A cysteine in a loop, one of the pair with which the copper chaperone CopZ of Bacillota holds its metal, lay at the heart of the site facing this antibody Fv. Nothing was measured in a laboratory: every structure and outcome here was computed.

Target sequence: MKTVRLRLEELACPTCAQKIGQVLEREKGVHSARVAYATATATVEYDPELIDLDRITQVIAKLGYKVIGM

Starting antibody: VH: QVQLVQSGAEVKKPGSSVKVSCKASGYTLYPYPTSWVRQAPGQGLEYLGIIALVLDVTNYNEKFKGRVTITADKSTSTAYMELSSLRSEDTAVYYCARQPRTGGGSRHRYGVWGQGTMVTVSS VL: DVVMTQSPLSLPVTLGQPASISCRSSQSLVEGGEDRLLYWFQQRPGQSPRRLIYEVSKRDSGVPDRFSGSGSGTDFTLKISRVEAEDVGVYYCMQMLYDPFTFGQGTKLEIK

In silico complex, binder last:
Amino acid sequence: MKTVRLRLEELACPTCAQKIGQVLEREKGVHSARVAYATATATVEYDPELIDLDRITQVIAKLGYKVIGM
Amino acid sequence: QVQLVQSGAEVKKPGSSVKVSCKASGYTLYPYPTSWVRQAPGQGLEYLGIIALVLDVTNYNEKFKGRVTITADKSTSTAYMELSSLRSEDTAVYYCARQPRTGGGSRHRYGVWGQGTMVTVSS
Amino acid sequence: DVVMTQSPLSLPVTLGQPASISCRSSQSLVEGGEDRLLYWFQQRPGQSPRRLIYEVSKRDSGVPDRFSGSGSGTDFTLKISRVEAEDVGVYYCMQMLYDPFTFGQGTKLEIK
């Protein structure tokens, strides 16, 4: 079990942050995902045997947001 | 260059509805989040709500909940704001605003504004 | 709602002189240790608003470096180091941390 903190591009509204977290939590291997609106930070707890950081980043990109740091 | 072009001025009676359109032009087809803001004559700015189509998110200022509906059409790059049960205090210029396109512009909100649509509510 | 209070509401300035506009929020805009969601807009006479400053202090593209933003918590400031004729208009602060997003009342800058 690993945890990563990702910096995202600026989010449009608090509900947008909640939606990103929900989509991430539906990915196999993701145990929790919390997205803080004000700091544009995603905290993701995942099983590295089931999913990797590249896949998590791809899911976020598919929602229209870039990861800009860790 | 991205522009937001809004529909023309409207004069409405109290109790009716108005629907203002906001079309993105300048070669971007992918809708970005679009916000709506109004300004009564001689007054300041007031936020109405936002739509983010990619996330399937719509958020409204609670003051207008139940009277404002914000929608968008991805295929025409057009956002819409409809205000119902109009009253005289709804007389204002209505603006749409959005973030610039990703990759060529700022990711920051309210960077591009429409020209405004005057809505006059009178008997 | 978070109330954004600007001061002064009317600001006559001599060309070439500095101008300073205050914006105070009714709630702290610090979240997660950062102030990020405070913005400044300019509205020239007869025009739509234009973004000047984002994230408290960052100038938007094409905004002259004579404009600067600062502040933290509840107190924020927009400064113009040397006012030019094109700076005439109304300036608004806006918070985007708490729903609904809210603007200040506006400060009308005029050349005396």

Numbering runs sequentially along each chain, without an antibody scheme. Initially, heavy-chain CDR-H2 lay against target C13, C16, K19, L63 and Y65, while the light chain met target E10, P14, Y37 and A38. Each candidate was built on the best design so far and compared with it, and only improvements were carried forward.

The first candidate combined heavy-chain I50L and L55D and was, by the model's reckoning, a far weaker binder. In CDR-H2, I50 had rested on target A12 and C13, and L55 on target C16, K19, L63 and Y65. No reliable pose emerged for the variant. Aspartate plausibly suited that largely nonpolar patch poorly, though neither substitution was tested alone.

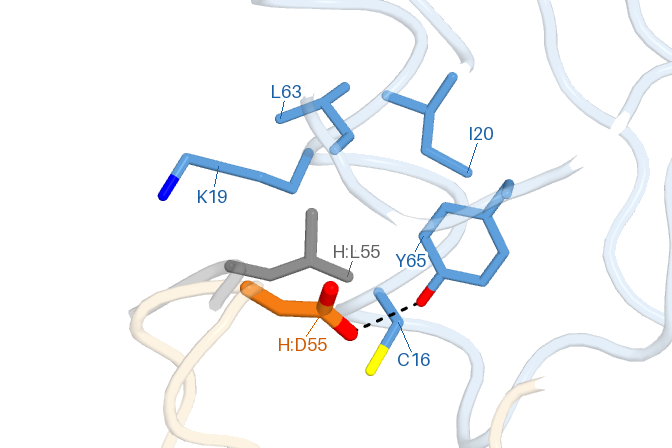
Heavy-chain L55D with target C16, K19, L63 and Y65, showing the old side chain in gray, the new in orange and target residues in blue. The close-ups each come from a single predicted structure, whose polar contacts are dashed; the text counts only contacts that most of the models share.

The model suggested that heavy-chain D56Y and V57T lowered affinity. D56 had only grazed target K19, and tyrosine found no lasting partner. V57 had covered target T15, C16 and K19, whereas the more polar threonine kept only C16. The pose shifted and heavy-chain L55 left target C16, suggesting a poorer fit along this helix.

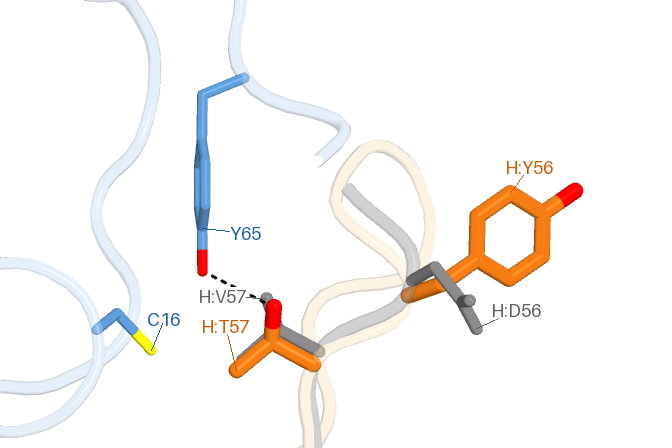
Heavy-chain V57T and D56Y with target C16 and Y65, the old binder overlaid on the new pose.

With heavy-chain H108S and light-chain M96E, predicted binding ended up worse. The serine merely brushed target E10, where histidine had made no steady contact. In CDR-L3, glutamate lost methionine's backbone hydrogen bond to target Y37, and heavy-chain V54 left target L63. The added negative charge may have been unwelcome.

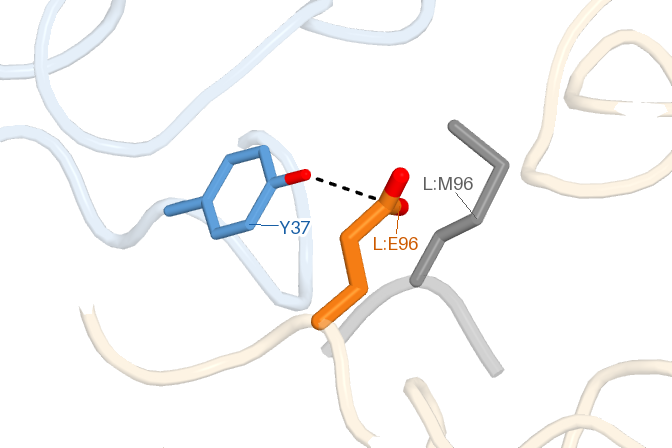
Light-chain M96E with target Y37.

Heavy-chain L55D with light-chain L37V amounted to a predicted setback. Neither new residue held a steady contact: position 55 gave up the patch around target C16 and L63, and position 37, in CDR-L1, gave up target Y37 and A38. Both surfaces seemed to need a nonpolar side chain with enough reach.

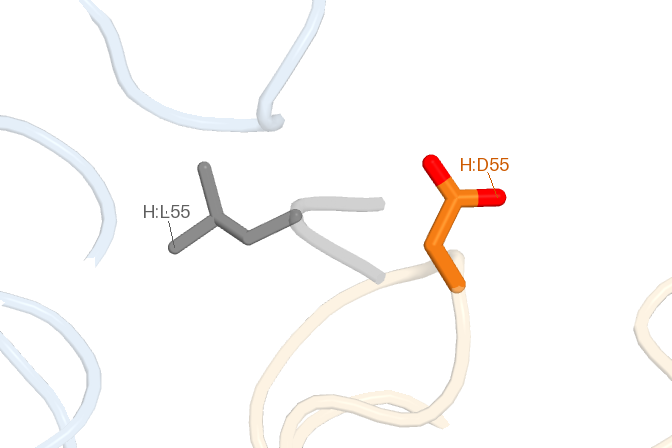
Heavy-chain L55D, the old binder overlaid on the new pose.

The candidate with heavy-chain T102S and light-chain E34V was modelled as a stronger binder and became the best design so far. In CDR-L1, valine traded a salt bridge with target R7 for packing against target T39. In CDR-H3, serine dropped threonine's faint contacts with target E9 and K66. Exposed salt bridges often contribute little, so the trade may have paid, but neither substitution could be credited alone.

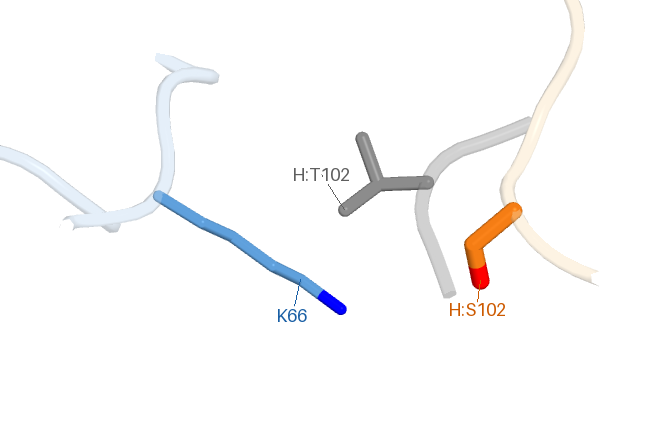
Heavy-chain T102S with target K66, the old binder overlaid on the new pose.

Heavy-chain P33G and R109K with light-chain L37F left computed affinity far lower. In CDR-H3, R109 had formed a salt bridge with target E10 and hydrogen bonds to target Y37 and the backbone of L11 and A12. Lysine, lacking arginine's broad guanidinium group, lost the bridge and the A12 bond. Glycine also gave up proline's contact with target A12, while phenylalanine retained leucine's partners.

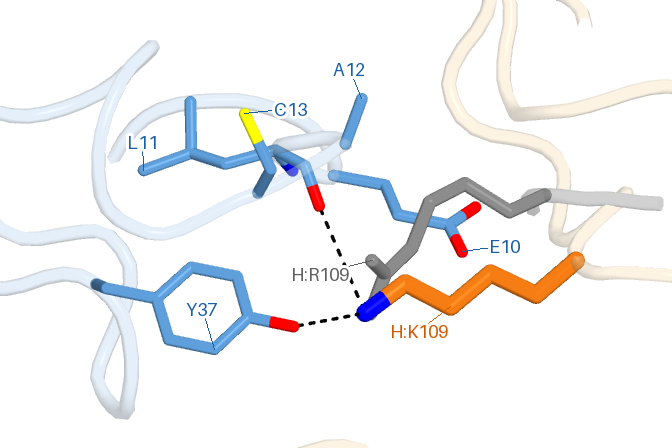
Heavy-chain R109K with target E10, L11, A12 and Y37.

As for heavy-chain L55N and N59S with light-chain L97I, the antibody was predicted to bind far worse. L55 had lain against target C16, K19, I20 and L63, but asparagine reached only Y65. Serine gained a hydrogen bond to target T15, and position 97 stayed peripheral. Lost hydrophobic packing seemed the likeliest explanation.

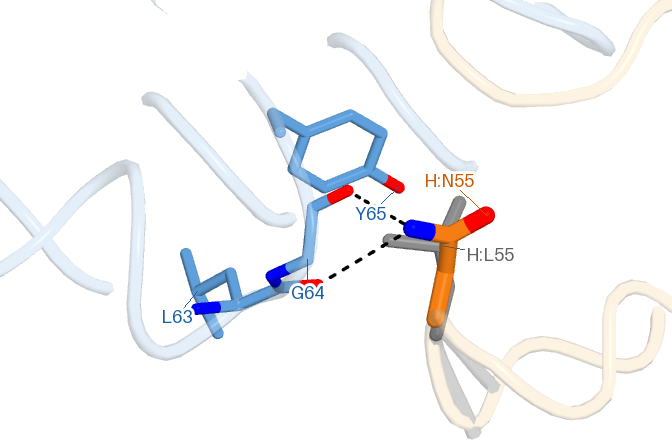
Heavy-chain L55N with target L63, G64 and Y65, the old binder overlaid on the new pose.

The computed verdict on heavy-chain Q99L and R109P with light-chain L97F was a setback. Proline, which cannot donate hydrogen bonds, retained none of arginine's network, and the pose moved. New packing by leucine on target A12 and phenylalanine on target A38 apparently did not compensate.

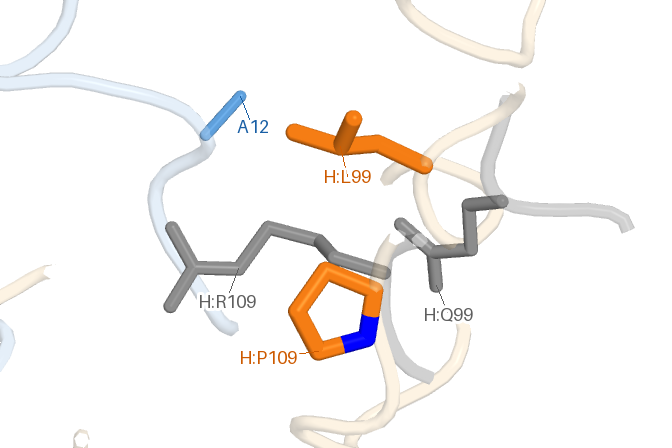
Heavy-chain R109P and Q99L with target A12, the old binder overlaid on the new pose.

Light-chain L37F and M96Q gave, by the model's reckoning, about as good a binder as the best design so far, and were set aside. Phenylalanine still covered target Y37 and A38, and glutamine preserved the backbone hydrogen bond to target Y37. Elsewhere, gains and losses seemed to balance: target E10, for example, exchanged a hydrogen bond with light-chain Y39 for one with heavy-chain S106.

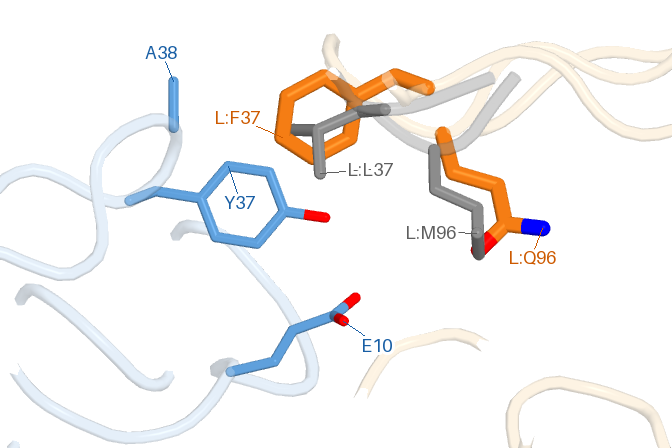
Light-chain L37F and M96Q with target E10, Y37 and A38.

The model suggested that heavy-chain P31G and Q99R with light-chain L37F left affinity far lower. The two heavy-chain positions had scarcely met the target and gained nothing, and phenylalanine kept the existing contacts. Heavy-chain I50 and R109 lost packing on target A12 and E10 respectively, but the contacts did not explain so large a drop.

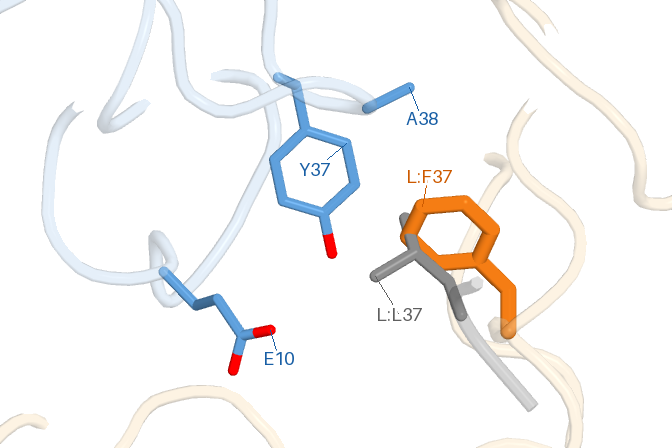
Light-chain L37F with target E10, Y37 and A38.

With light-chain L37F, M96Q and D99E, predicted binding ended up better, and all three entered the best design so far. Positions 37 and 96 kept their partners. In CDR-L3, D99 had made no steady contact, whereas glutamate, one methylene longer, lay against target P14 and hydrogen-bonded to both the backbone and side chain of target T15. Heavy-chain N59 also gained a hydrogen bond to that threonine. Because the other two substitutions had been neutral together, the gain in this background could be traced to D99E.

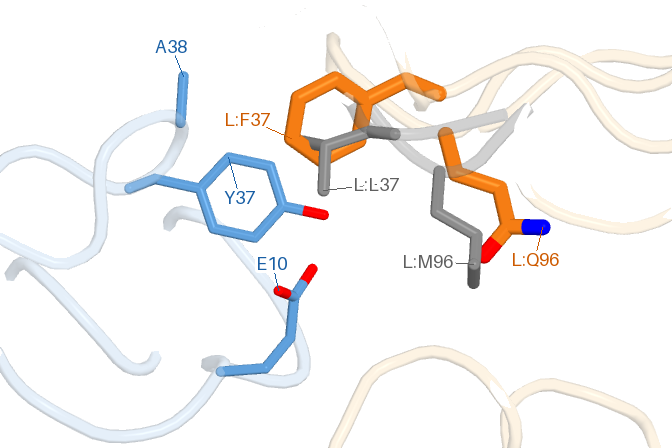
Light-chain L37F and M96Q with target E10, Y37 and A38.

Heavy-chain V54L, Q99H and H108D amounted to a neutral change in the prediction. Leucine rested on target L63 as valine had, position 99 still only skimmed target A12, and position 108 remained without a partner. A new salt bridge between heavy-chain D56 and target K19 brought no evident benefit.

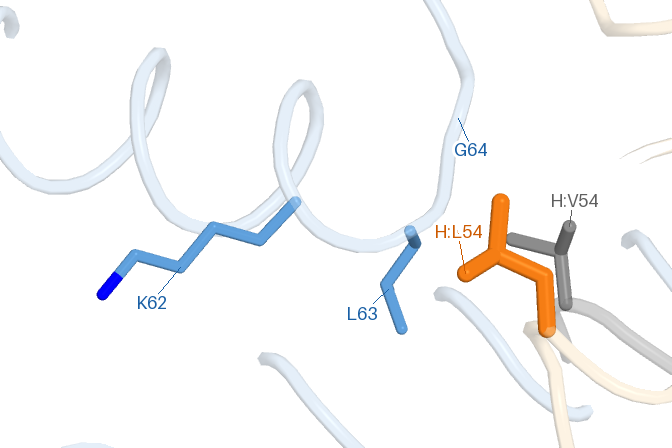
Heavy-chain V54L with target K62, L63 and G64.

The candidate carrying heavy-chain N59L and light-chain F101M was modelled as a far weaker binder. Leucine still touched target T15 but could not hydrogen-bond to it, and methionine lost the phenylalanine's contacts with target C13 and P14. Heavy-chain I50 and V57 also parted from target C13 and C16, suggesting that the centre of the interface had loosened.

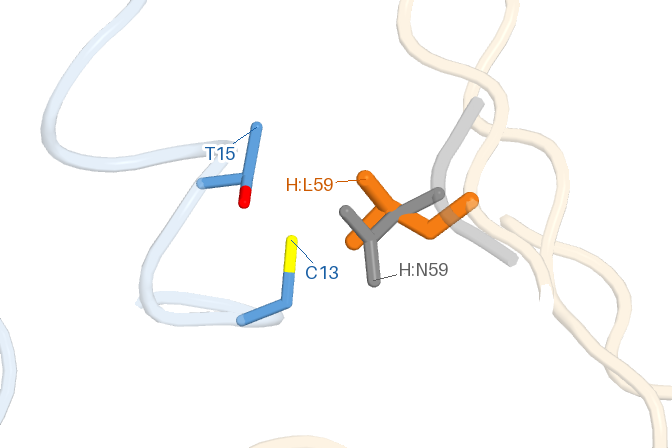
Heavy-chain N59L with target C13 and T15.

Heavy-chain S102A and light-chain R36Y left expected affinity about where it was. Alanine sat against target G64 and Y65 just as serine had, so the hydroxyl appeared unnecessary. Tyrosine gave up a salt bridge with target E10 and only brushed target A38, implying that this bridge mattered little.

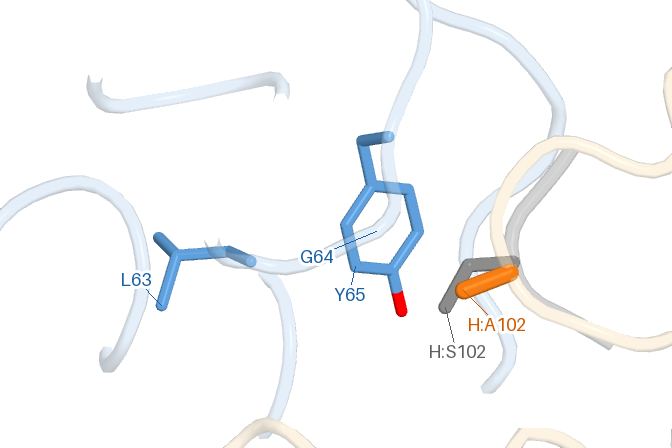
Heavy-chain S102A with target L63, G64 and Y65.

As for heavy-chain V54F and S102T with light-chain Q96E, modelled binding was worse. Position 54 moved from target L63 to Y65, and position 102 exchanged target G64 for E9. Glutamate kept the backbone hydrogen bond to target Y37, but heavy-chain R109 lost its own bond to that tyrosine, and light-chain F101 left target C13. Added bulk, added charge or both could have been responsible.

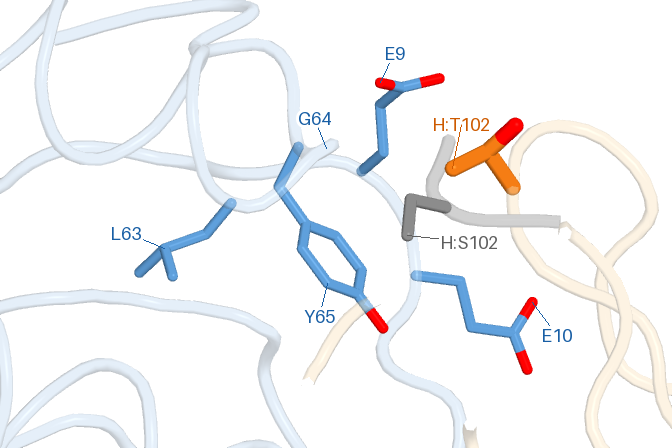
Heavy-chain S102T with target E9, G64 and Y65.

For heavy-chain I50Y, G103V and R109L, the prediction was a setback. Tyrosine maintained contact with target C13, and position 103 remained marginal. Leucine, however, reproduced none of arginine's interactions with target E10, L11, A12 and Y37. New hydrogen bonds elsewhere, to the backbone of target G64 and A12, apparently fell short of replacing them.

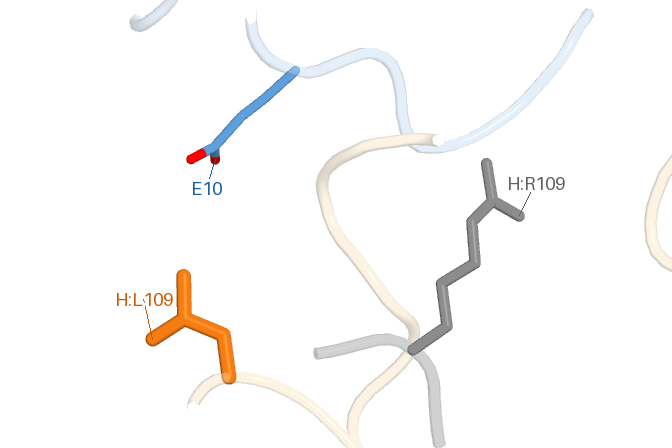
Heavy-chain R109L with target E10, the old binder overlaid on the new pose.

Heavy-chain V54L and Q99H gave a candidate the model rated level with the best design so far. Leucine kept target L63 and added G64, while histidine, like glutamine, hardly reached target A12. Heavy-chain R109 lost its salt bridge with target E10, hinting that its value lay more in its hydrogen bonds and packing.

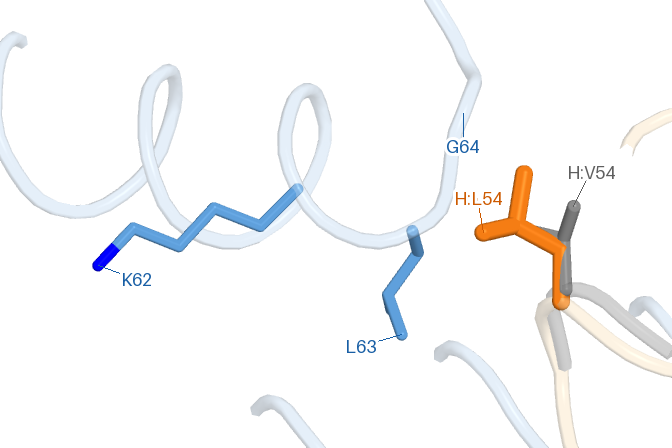
Heavy-chain V54L with target K62, L63 and G64.

The overall best design was the eleventh candidate, carrying heavy-chain T102S and light-chain E34V, L37F, M96Q and D99E. It was predicted to bind far better than the starting antibody, with a confidently modelled interface.

Final antibody: VH: QVQLVQSGAEVKKPGSSVKVSCKASGYTLYPYPTSWVRQAPGQGLEYLGIIALVLDVTNYNEKFKGRVTITADKSTSTAYMELSSLRSEDTAVYYCARQPRSGGGSRHRYGVWGQGTMVTVSS VL: DVVMTQSPLSLPVTLGQPASISCRSSQSLVEGGVDRFLYWFQQRPGQSPRRLIYEVSKRDSGVPDRFSGSGSGTDFTLKISRVEAEDVGVYYCMQQLYEPFTFGQGTKLEIK

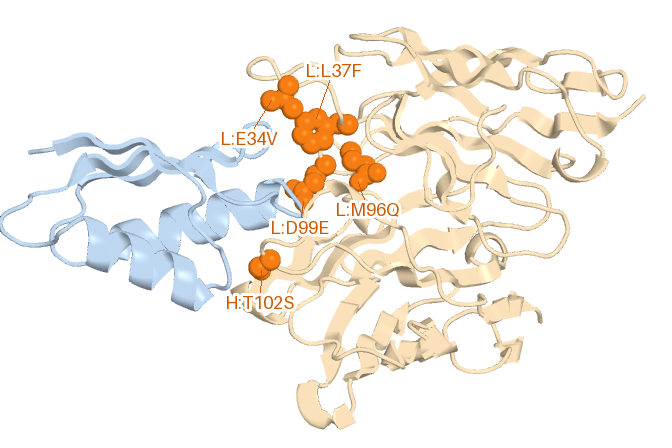
The final complex, with the target pale blue, the binder pale orange and side chains that differ from the start as orange spheres.

Against CopZ, the predictions favored a binder that surrounded the cysteines with nonpolar side chains: heavy-chain I50 and light-chain F101 at target C13, and heavy-chain L55 and V57 at target C16. They also favored well-placed hydrogen bonds, from light-chain E99 and heavy-chain N59 to target T15, and from heavy-chain R109 to target Y37 and the L11 and A12 backbone. The evidence was cleanest for the long reach of light-chain E99, since most other effects came from grouped substitutions.

The predictions tolerated leucine or phenylalanine at light-chain 37, methionine or glutamine at light-chain 96, valine or leucine at heavy-chain 54, and serine or alanine at heavy-chain 102. They disfavored every candidate that replaced heavy-chain R109, even with lysine, made heavy-chain 55 or 57 polar, put glutamate at light-chain 96, or removed heavy-chain N59 and light-chain F101 together.